# Mutating a minibinder against a Streptomyces condensation domain protein

The target is a condensation domain-containing protein from Streptomyces, possibly just one domain of it. Its site is an exposed strand edge beside a long helix. A 64-residue minibinder lays its second strand along that edge and its helix against the target's helix.

Target sequence: MAELTEKQADRLAVTSEMNLRSAYFEADIEFSASGIESEVFRRTPVLDFMFCLLLAAHQVKAGEEGTISFTENDMTIQIAPVGEADPSEDQHLAITRSWDPRAGECGRSEFVQGVAHFAESGPADILARYPSFAENPTRAKLEQLRATL

Starting binder: MKKVIVRYSVEFDSLYLRRTEEFYLDDKDAEEIIEKILEALEEIVRSAKDAGYAKKVSVEVIEV

Folding the sequences together gives this model.
Amino acid sequence: MAELTEKQADRLAVTSEMNLRSAYFEADIEFSASGIESEVFRRTPVLDFMFCLLLAAHQVKAGEEGTISFTENDMTIQIAPVGEADPSEDQHLAITRSWDPRAGECGRSEFVQGVAHFAESGPADILARYPSFAENPTRAKLEQLRATL
Amino acid sequence: MKKVIVRYSVEFDSLYLRRTEEFYLDDKDAEEIIEKILEALEEIVRSAKDAGYAKKVSVEVIEV
């Protein structure tokens, strides 16, 4: 996988959110939950995936359905609260993929905490490689989404 | 140029997430940047272990 060009790296502090989420910092993402087999999403723009995860976590925390979408295809993952809310118990989430009828499941607390933890790791190694990313407003937006979960 | 592979994973009771990223670093910068990556990710691992919500958290940084 090619690294950023010198021009891309030089302008990283001012690169738009749209560009950062569509083409920069690709990684292979593995995701699994109980009831579904692990899947690997190859060459995934990691910042876009982190945004989708964080937004989905905010939605399920509010009792709504969250959606992870992929920029380059029509695949989606839906994360939906199931059952009645019980303040004394952690809510369950159903995880459905648009390409497979089988559903997975996990706890809401583990999803929210897992996403927050996982999303922290993405920018950390980007910042080590490109300190100017610290100045990009998209980095601050991502951190605010994570910190307010 | 040195090829670097970063793997970061977290495992919970029902949920698993892993990120594997490959990139190239200039020979003259590689050692310093790899150390910075490892330091940053190990701090996140330590924080997750202190919070106690993950079954397993791991990081690998491999120079190829």

All structures here are predicted, and the binding outcomes are computed from them, not measured. Each trial mutates the binder and is compared with the best design so far.

## Trial 1

Binder loop residue Ser14 hydrogen-bonds to target Ser34 and Glu110, while helix residue Ala40 grazes target Ala124. Does Ser14Asn/Ala40Arg leave predicted affinity intact?

It actually increases, and both mutations are kept. Asn14 preserves the hydrogen bonds and adds packing against both partners. Arg40 reaches target Ala124, Leu127 and Ala128. Either larger side chain could help by covering more surface.

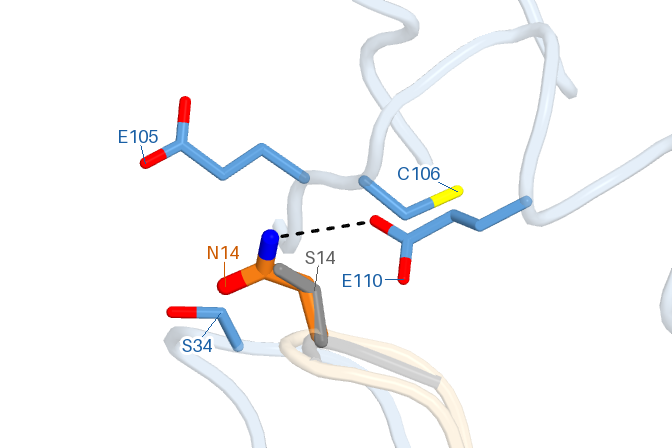
Ser14Asn near target Ser34, Cys106 and Glu110, with the old side chain gray, the new one orange and target residues blue. Dashes in these pictures mark polar contacts in a single prediction; the text goes by what most predictions agree on, which may be fewer bonds.

## Trial 2

Binder Asp13 bonds to target Glu110 through its backbone, Arg18 forms a salt bridge with target Glu30, and Leu25 brushes target Arg129. Does Asp13Glu/Arg18Lys/Leu25Ala retain less predicted affinity?

No, it retains about the same, and is not adopted. The salt bridge and the touch at 25 disappear, but Glu13 and Lys18 keep their backbone bonds, which probably matter more.

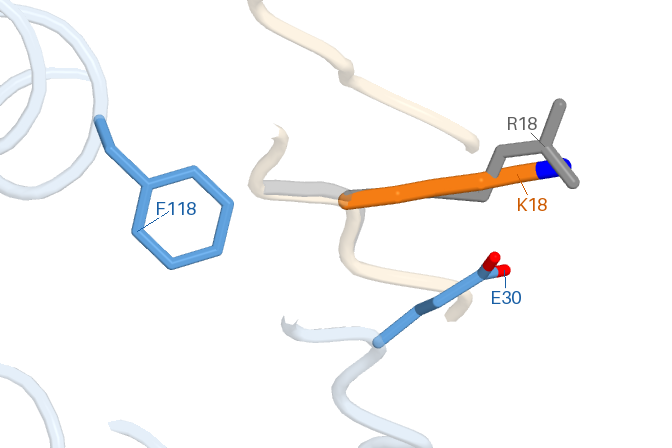
Arg18Lys with target Glu30 and Phe118.

## Trial 3

Binder Tyr16 pairs with target Ser32 and rests on Glu30; Leu41, in the binder helix, rests on target Ser121. What happens to predicted affinity with Tyr16Met/Leu41Lys?

It falls. Met16 keeps the same contacts. Lys41 gains a salt bridge to target Asp125, but binder Ile37 loses hold of target Asp125 and Arg129. A charge between the helices may disturb their fit.

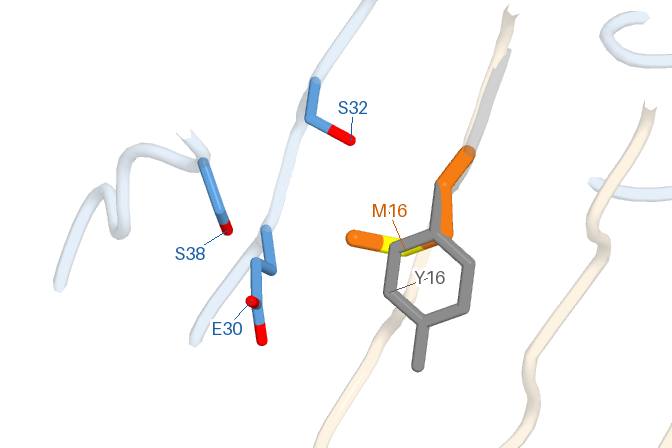
Tyr16Met with target Glu30, Ser32 and Ser38.

## Trial 4

On the binder's pairing strand, Leu15 nestles among target Phe31, Cys106, Glu110 and Phe111, and Arg18 engages target Glu30. Does Leu15Tyr/Arg18Ala impair predicted binding?

Yes, severely, leaving no reliable placement for the binder. Since trial 2 tolerated losing the Arg18 salt bridge, the likelier cause is tyrosine fitting poorly into a space suited to leucine.

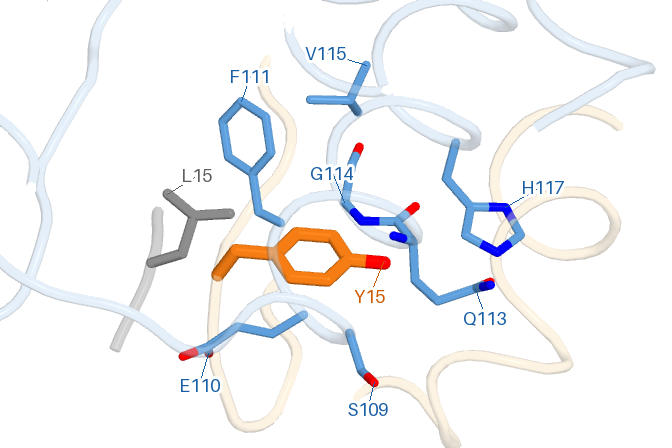
Leu15Tyr laid onto the earlier design's pose, near target Glu110, Phe111 and Gly114.

## Trial 5

Binder Arg18 bridges to target Glu30. Around the end of the binder helix, Ala51 skims target His117 and Tyr53 leans on target Gln113. Does Arg18Lys/Ala51Asp/Tyr53Leu leave predicted affinity intact?

It improves, and all three mutations carry forward. Asp51 hydrogen-bonds to target His117, Leu53 touches target Ser109 and Gln113, and binder Ile44 settles onto target His117 and Ser121. Lys18 gives up the salt bridge, so closer helix packing is the likelier benefit.

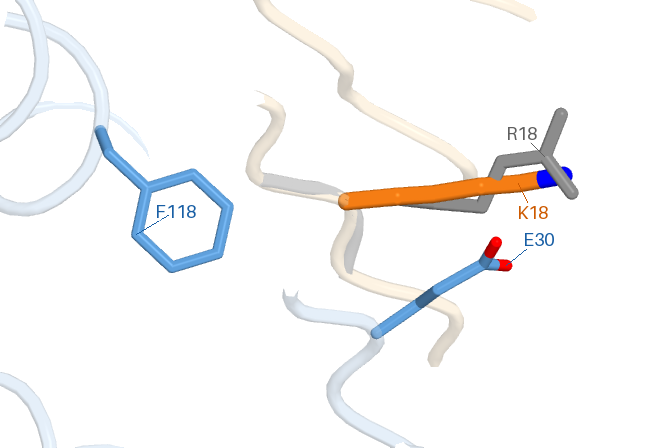
Arg18Lys beside target Glu30 and Phe118.

## Trial 6

Binder Asn14 bonds to target Ser34 and Glu110, and Glu21 to target Arg129. Binder Arg40 covers target Ala124 and Leu127, and Asp51 bonds to target His117. Does Asn14Ser/Glu21Gln/Arg40Tyr/Asp51Glu retain less predicted affinity?

No, it retains about as much, and is set aside. Ser14 and Glu51 maintain the hydrogen bonds, Tyr40 covers the same patch, and Gln21 trades its salt bridge for a bond to the target Glu26 backbone. These positions appear flexible.

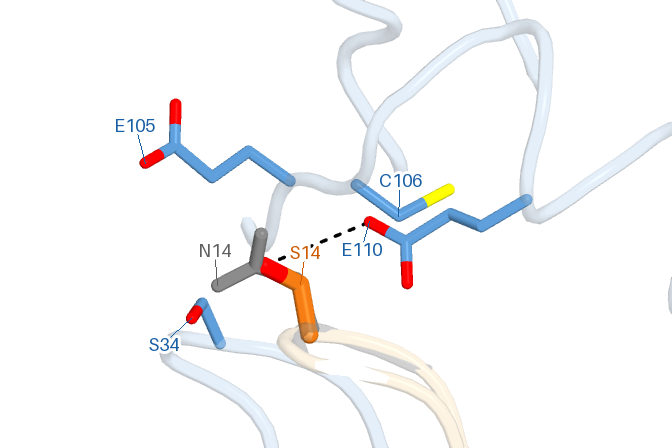
Asn14Ser with target Ser34, Cys106 and Glu110.

## Trial 7

Binder Arg19 lies against target Ala27, Ile29, Val46 and Phe118 while bonding to Ser121 and Asp125. Binder Asn14 bonds to target Glu110, Glu22 grazes target Met1, and Leu53 touches target Ser109 and Gln113. What happens to predicted affinity with Asn14Arg/Arg19Gln/Glu22Asp/Leu53Tyr?

It falls, despite a salt bridge from Arg14 to target Glu110. Gln19 reaches less of the target, Tyr53 loses target Ser109, and binder Ile44 lifts off target His117 and Ser121. Looser helix packing may contribute, but no mutation is isolated.

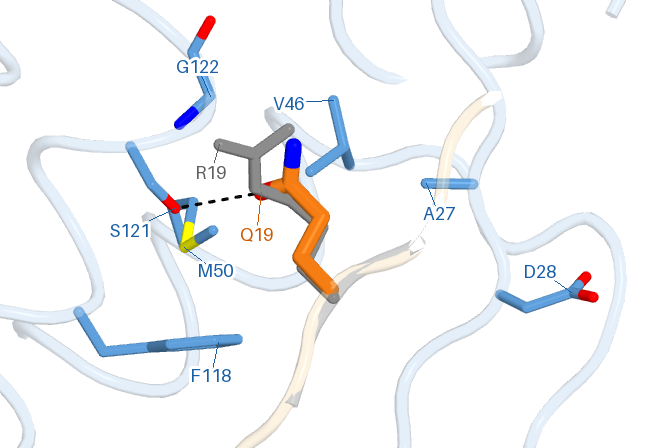
Arg19Gln with target Val46, Phe118, Ser121 and Gly122.

## Trial 8

Binder loop residue Phe12 lies over target Glu110, Gln113 and Gly114, and Leu41 meets target Ser121. Does Phe12Pro/Leu41Phe impair predicted binding?

Yes, greatly. The binder shifts, neither new residue holds a steady contact, and its loop loses hydrogen bonds to target Glu110. Proline may distort the loop, or phenylalanine may crowd the helices.

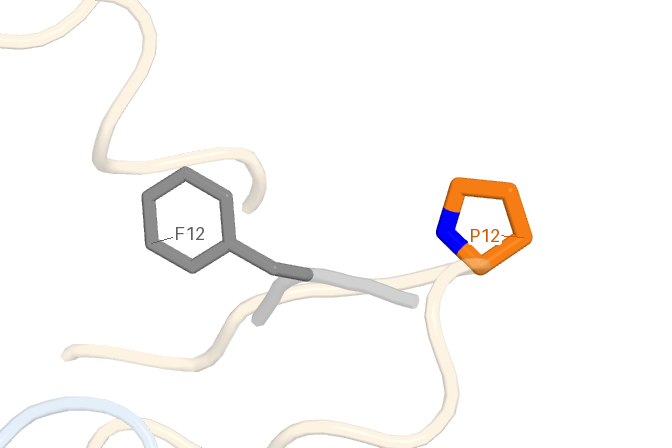
Phe12Pro with the old binder laid onto the new pose, and no target residue close enough to draw.

## Trial 9

Binder Phe12 covers target Glu110, Gln113 and Gly114. Binder Lys36 grazes target Ala128, Leu41 meets target Ser121, and Leu53 touches target Ser109 and Gln113. Does Phe12Leu/Lys36Glu/Leu41Ile/Leu53Tyr leave predicted affinity intact?

No, it drops. Glu36 settles on target Ala128, but Leu12 loses target Gln113, Ile41 only skims the target helix, and Tyr53 again loses target Ser109. Several small packing losses probably add up.

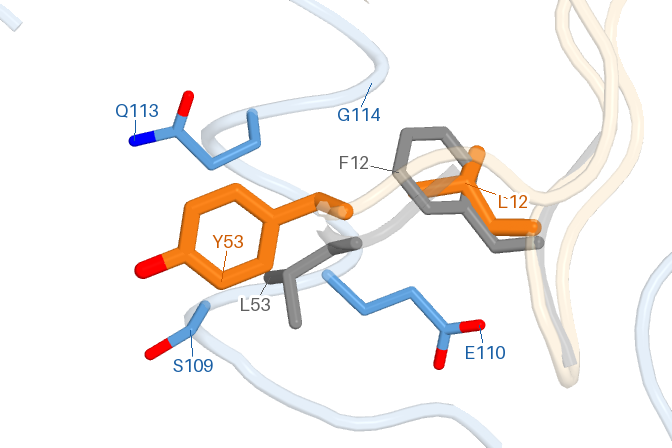
Phe12Leu and Leu53Tyr with target Ser109, Glu110, Gln113 and Gly114.

## Trial 10

On the binder's first strand, Tyr8 rests on target Phe118 and Ser121, and Val10 brushes target Gly114. Binder Glu21 sits between target Asp125 and Arg129. Does Tyr8Phe/Val10Ala/Glu21Asp retain less predicted affinity?

No, it retains about the same, and is not kept. Phe8 preserves the ring contacts, Ala10 loses only a faint touch, and Asp21 faces the same mix of attraction and repulsion. The Tyr8 hydroxyl seems dispensable.

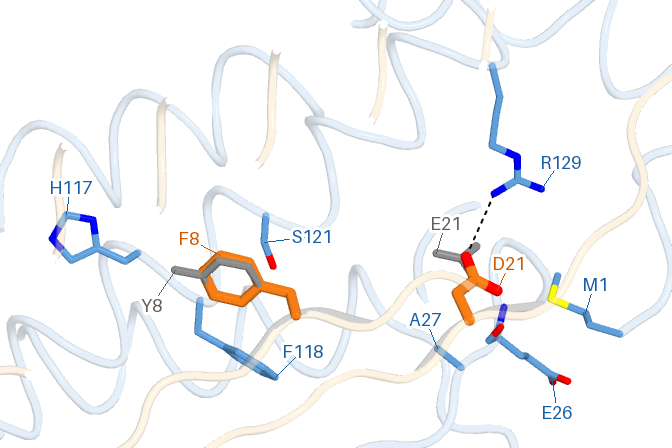
Glu21Asp and Tyr8Phe with target Ala27, Phe118, Ser121 and Arg129.

## Trial 11

Binder Glu21 bridges to target Arg129, Lys36 grazes target Ala128, and Leu53 touches target Ser109 and Gln113. What happens to predicted affinity with Glu21Ile/Lys36Arg/Leu53Asp?

It holds steady, so the best design so far stands. Ile21 meets target Ala2 and Ala27, Arg36 bonds to the target Ala128 backbone, and Asp53 bonds to target His117. Losing the salt bridge may cost little because repulsion from target Asp125 goes too.

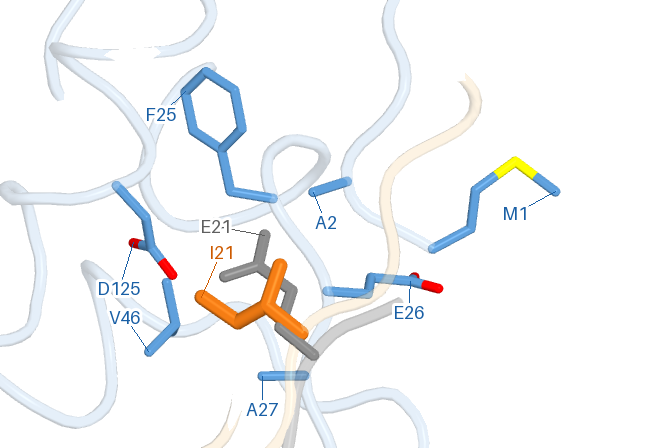
Glu21Ile with target Ala2, Ala27 and Asp125.

## Trial 12

Binder Tyr8 rests on target Phe118 and Ser121, while Arg19 spans a largely nonpolar pocket to bond with target Ser121 and Asp125. Does Tyr8Phe/Arg19Ala impair predicted binding?

No, it stays about level, and the variant is not adopted. Phe8 keeps its contacts, but Ala19 touches only target Phe118. Arginine's bonds may barely repay the cost of burying its charge, which also makes their loss a poor explanation for trial 7.

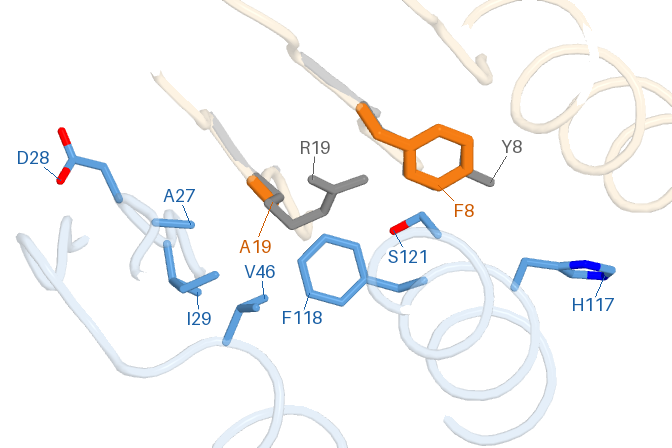
Arg19Ala and Tyr8Phe with target Ile29, Val46, Phe118 and Ser121.

## Trial 13

Binder Phe12 lies over target Gly114, Lys18 pairs with target Glu30, Glu22 grazes target Met1, and Ile37 touches target Asp125. Does Phe12Tyr/Lys18Glu/Glu22Met/Ile37Ala leave predicted affinity intact?

Yes, roughly, and nothing carries forward. Tyr12 adds a bond to the target Gly114 backbone, Met22 has no steady contact, and Ala37 still reaches target Asp125. Glu18 stays paired with target Glu30 despite their like charges, suggesting that the backbone does the work there.

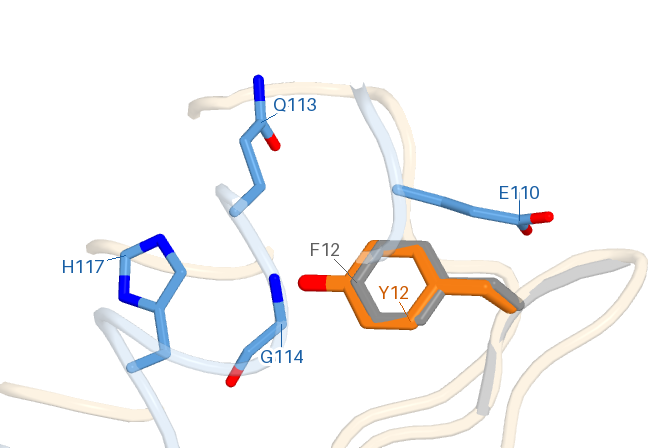
Phe12Tyr with target Glu110, Gln113, Gly114 and His117.

## Trial 14

Binder Tyr16 pairs with target Ser32, Glu21 and Phe23 both contact target Arg129, and Arg40 covers target Ala124 and Leu127. Does Tyr16His/Glu21Phe/Phe23Gln/Arg40Phe retain less predicted affinity?

No, it retains about the same, and is set aside. His16 stays paired, Gln23 touches target Met1, and Phe40 covers the same patch. Phe21 spreads onto target Ala27, Val46 and their neighbors, but binder Arg19 loses those two partners, so the gain may simply be an exchange.

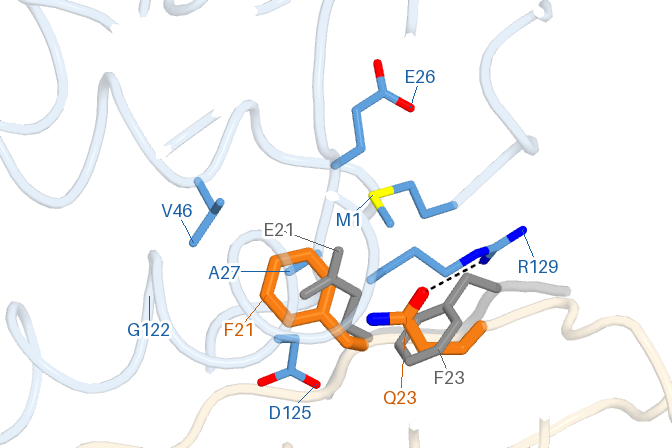
Glu21Phe and Phe23Gln with target Met1, Ala27, Val46 and Arg129.

## Trial 15

Binder Leu15 sits against target Phe31 and Phe111, Phe23 rests on target Arg129, and Leu25 brushes that same arginine. What happens to predicted affinity with Leu15Met/Phe23Gln/Leu25Arg?

It falls sharply, and no dependable binding arrangement emerges. Gln23 was tolerated in trial 14. Methionine may lack the branched shape that suits position 15, or Arg25 may be repelled by target Arg129.

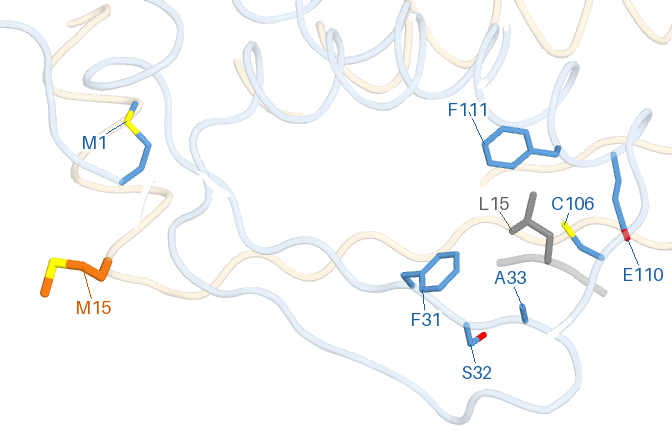
Leu15Met laid onto the earlier design's pose, near target Phe31, Cys106, Glu110 and Phe111.

## Trial 16

Binder Leu17 lies against target Phe31 and Phe118, and Phe23 against target Arg129. Does Leu17Tyr/Phe23Ala impair predicted binding?

Yes, severely, with the binder's position left uncertain. The ring at 23 was replaceable in trial 14, so suspicion falls on Tyr17, probably too large and polar for this aromatic groove.

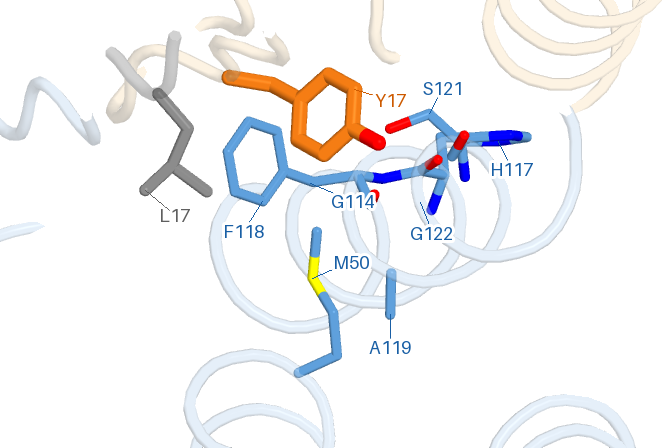
Leu17Tyr laid onto the earlier design's pose, near target Met50, Gly114 and Phe118.

## Trial 17

Binder Tyr8 rests on target Phe118, and Asp13 bonds to target Glu110. Binder Arg19 crosses the pocket toward target Asp125, while Glu21 bridges to target Arg129. Does Tyr8Phe/Asp13Glu/Arg19Leu/Glu21Val leave predicted affinity intact?

It rises, and all four mutations are kept. Leu19 fits among target Ile29, Val46, Met50, Phe118 and Ser121, Val21 touches target Met1, and binder Lys18 gains a salt bridge to target Glu30. Phe8 and Glu13 keep the old contacts and appeared in neutral trials. Filling the pocket without burying a charge is the likeliest gain, though it is not isolated.

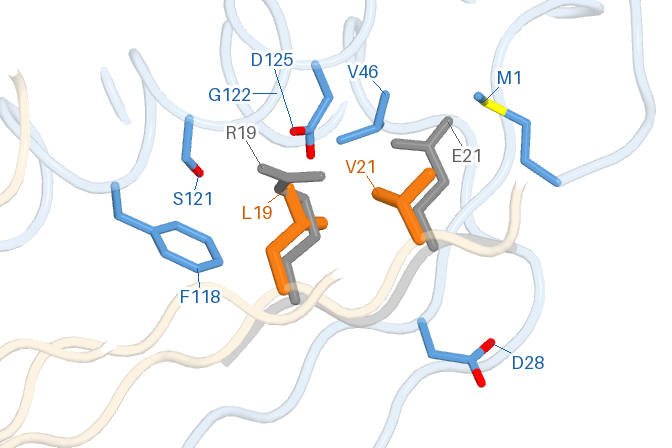
Arg19Leu and Glu21Val with target Met1, Val46, Phe118 and Ser121.

## Trial 18

Binder Leu15 sits against target Phe31 and Phe111, and Glu22 pairs with the target Met1 backbone. Binder Lys36 and Leu41 touch target Ala128 and Ser121, respectively. Does Leu15Arg/Glu22Tyr/Lys36Arg/Leu41Ala retain less predicted affinity?

Yes, far less, and the complex cannot be modelled with confidence. Arg15 would bring a charge into a nonpolar space, and Ala41 may leave a gap between the helices.

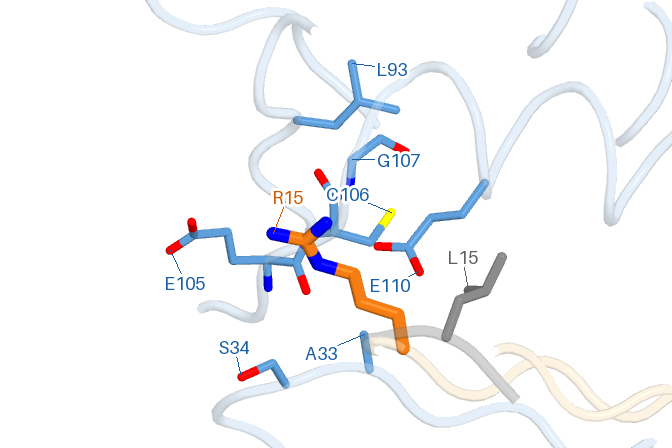
Leu15Arg laid onto the earlier design's pose, near target Ser34, Cys106 and Glu110.

## The best design and what the target favors

The trial 17 design is best overall, combining the mutations of trials 1, 5 and 17. Its interface is confidently modelled, and its predicted binding far exceeds that of the start.

Final binder: MKKVIVRFSVEFENLYLKLTVEFYLDDKDAEEIIEKILERLEEIVRSAKDDGLAKKVSVEVIEV

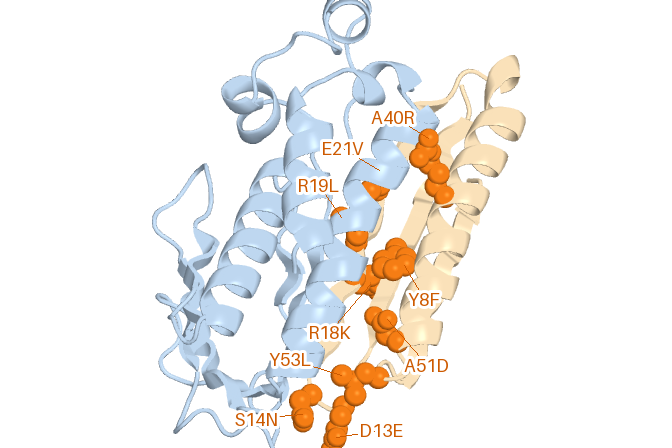
The final complex, with the target pale blue, the binder pale orange and side chains that differ from the start as orange spheres.

The predictions favor a binder strand whose backbone pairs with target Asp28, Glu30, Ser32 and Ser34. It presents leucines at 15, 17 and 19 to the nonpolar groove lined by target Ile29, Phe31, Val46, Met50, Phe111 and Phe118. Binder position 12 appears to prefer an aromatic ring over target Gly114, with the loop after it hydrogen-bonded to target Glu110.

Along the helices, the predictions favor binder Leu41 against target Ser121, a large side chain at 40, an acidic residue at 51 for target His117, and leucine over tyrosine at 53. Binder positions 18 and 21 accept varied chemistry, and salt bridges alone are a poor guide.

The changes to avoid are replacing binder Leu15 or Leu41, tyrosine at 17, and proline at 12. Each comes with weaker predicted binding wherever tried, though always alongside other mutations.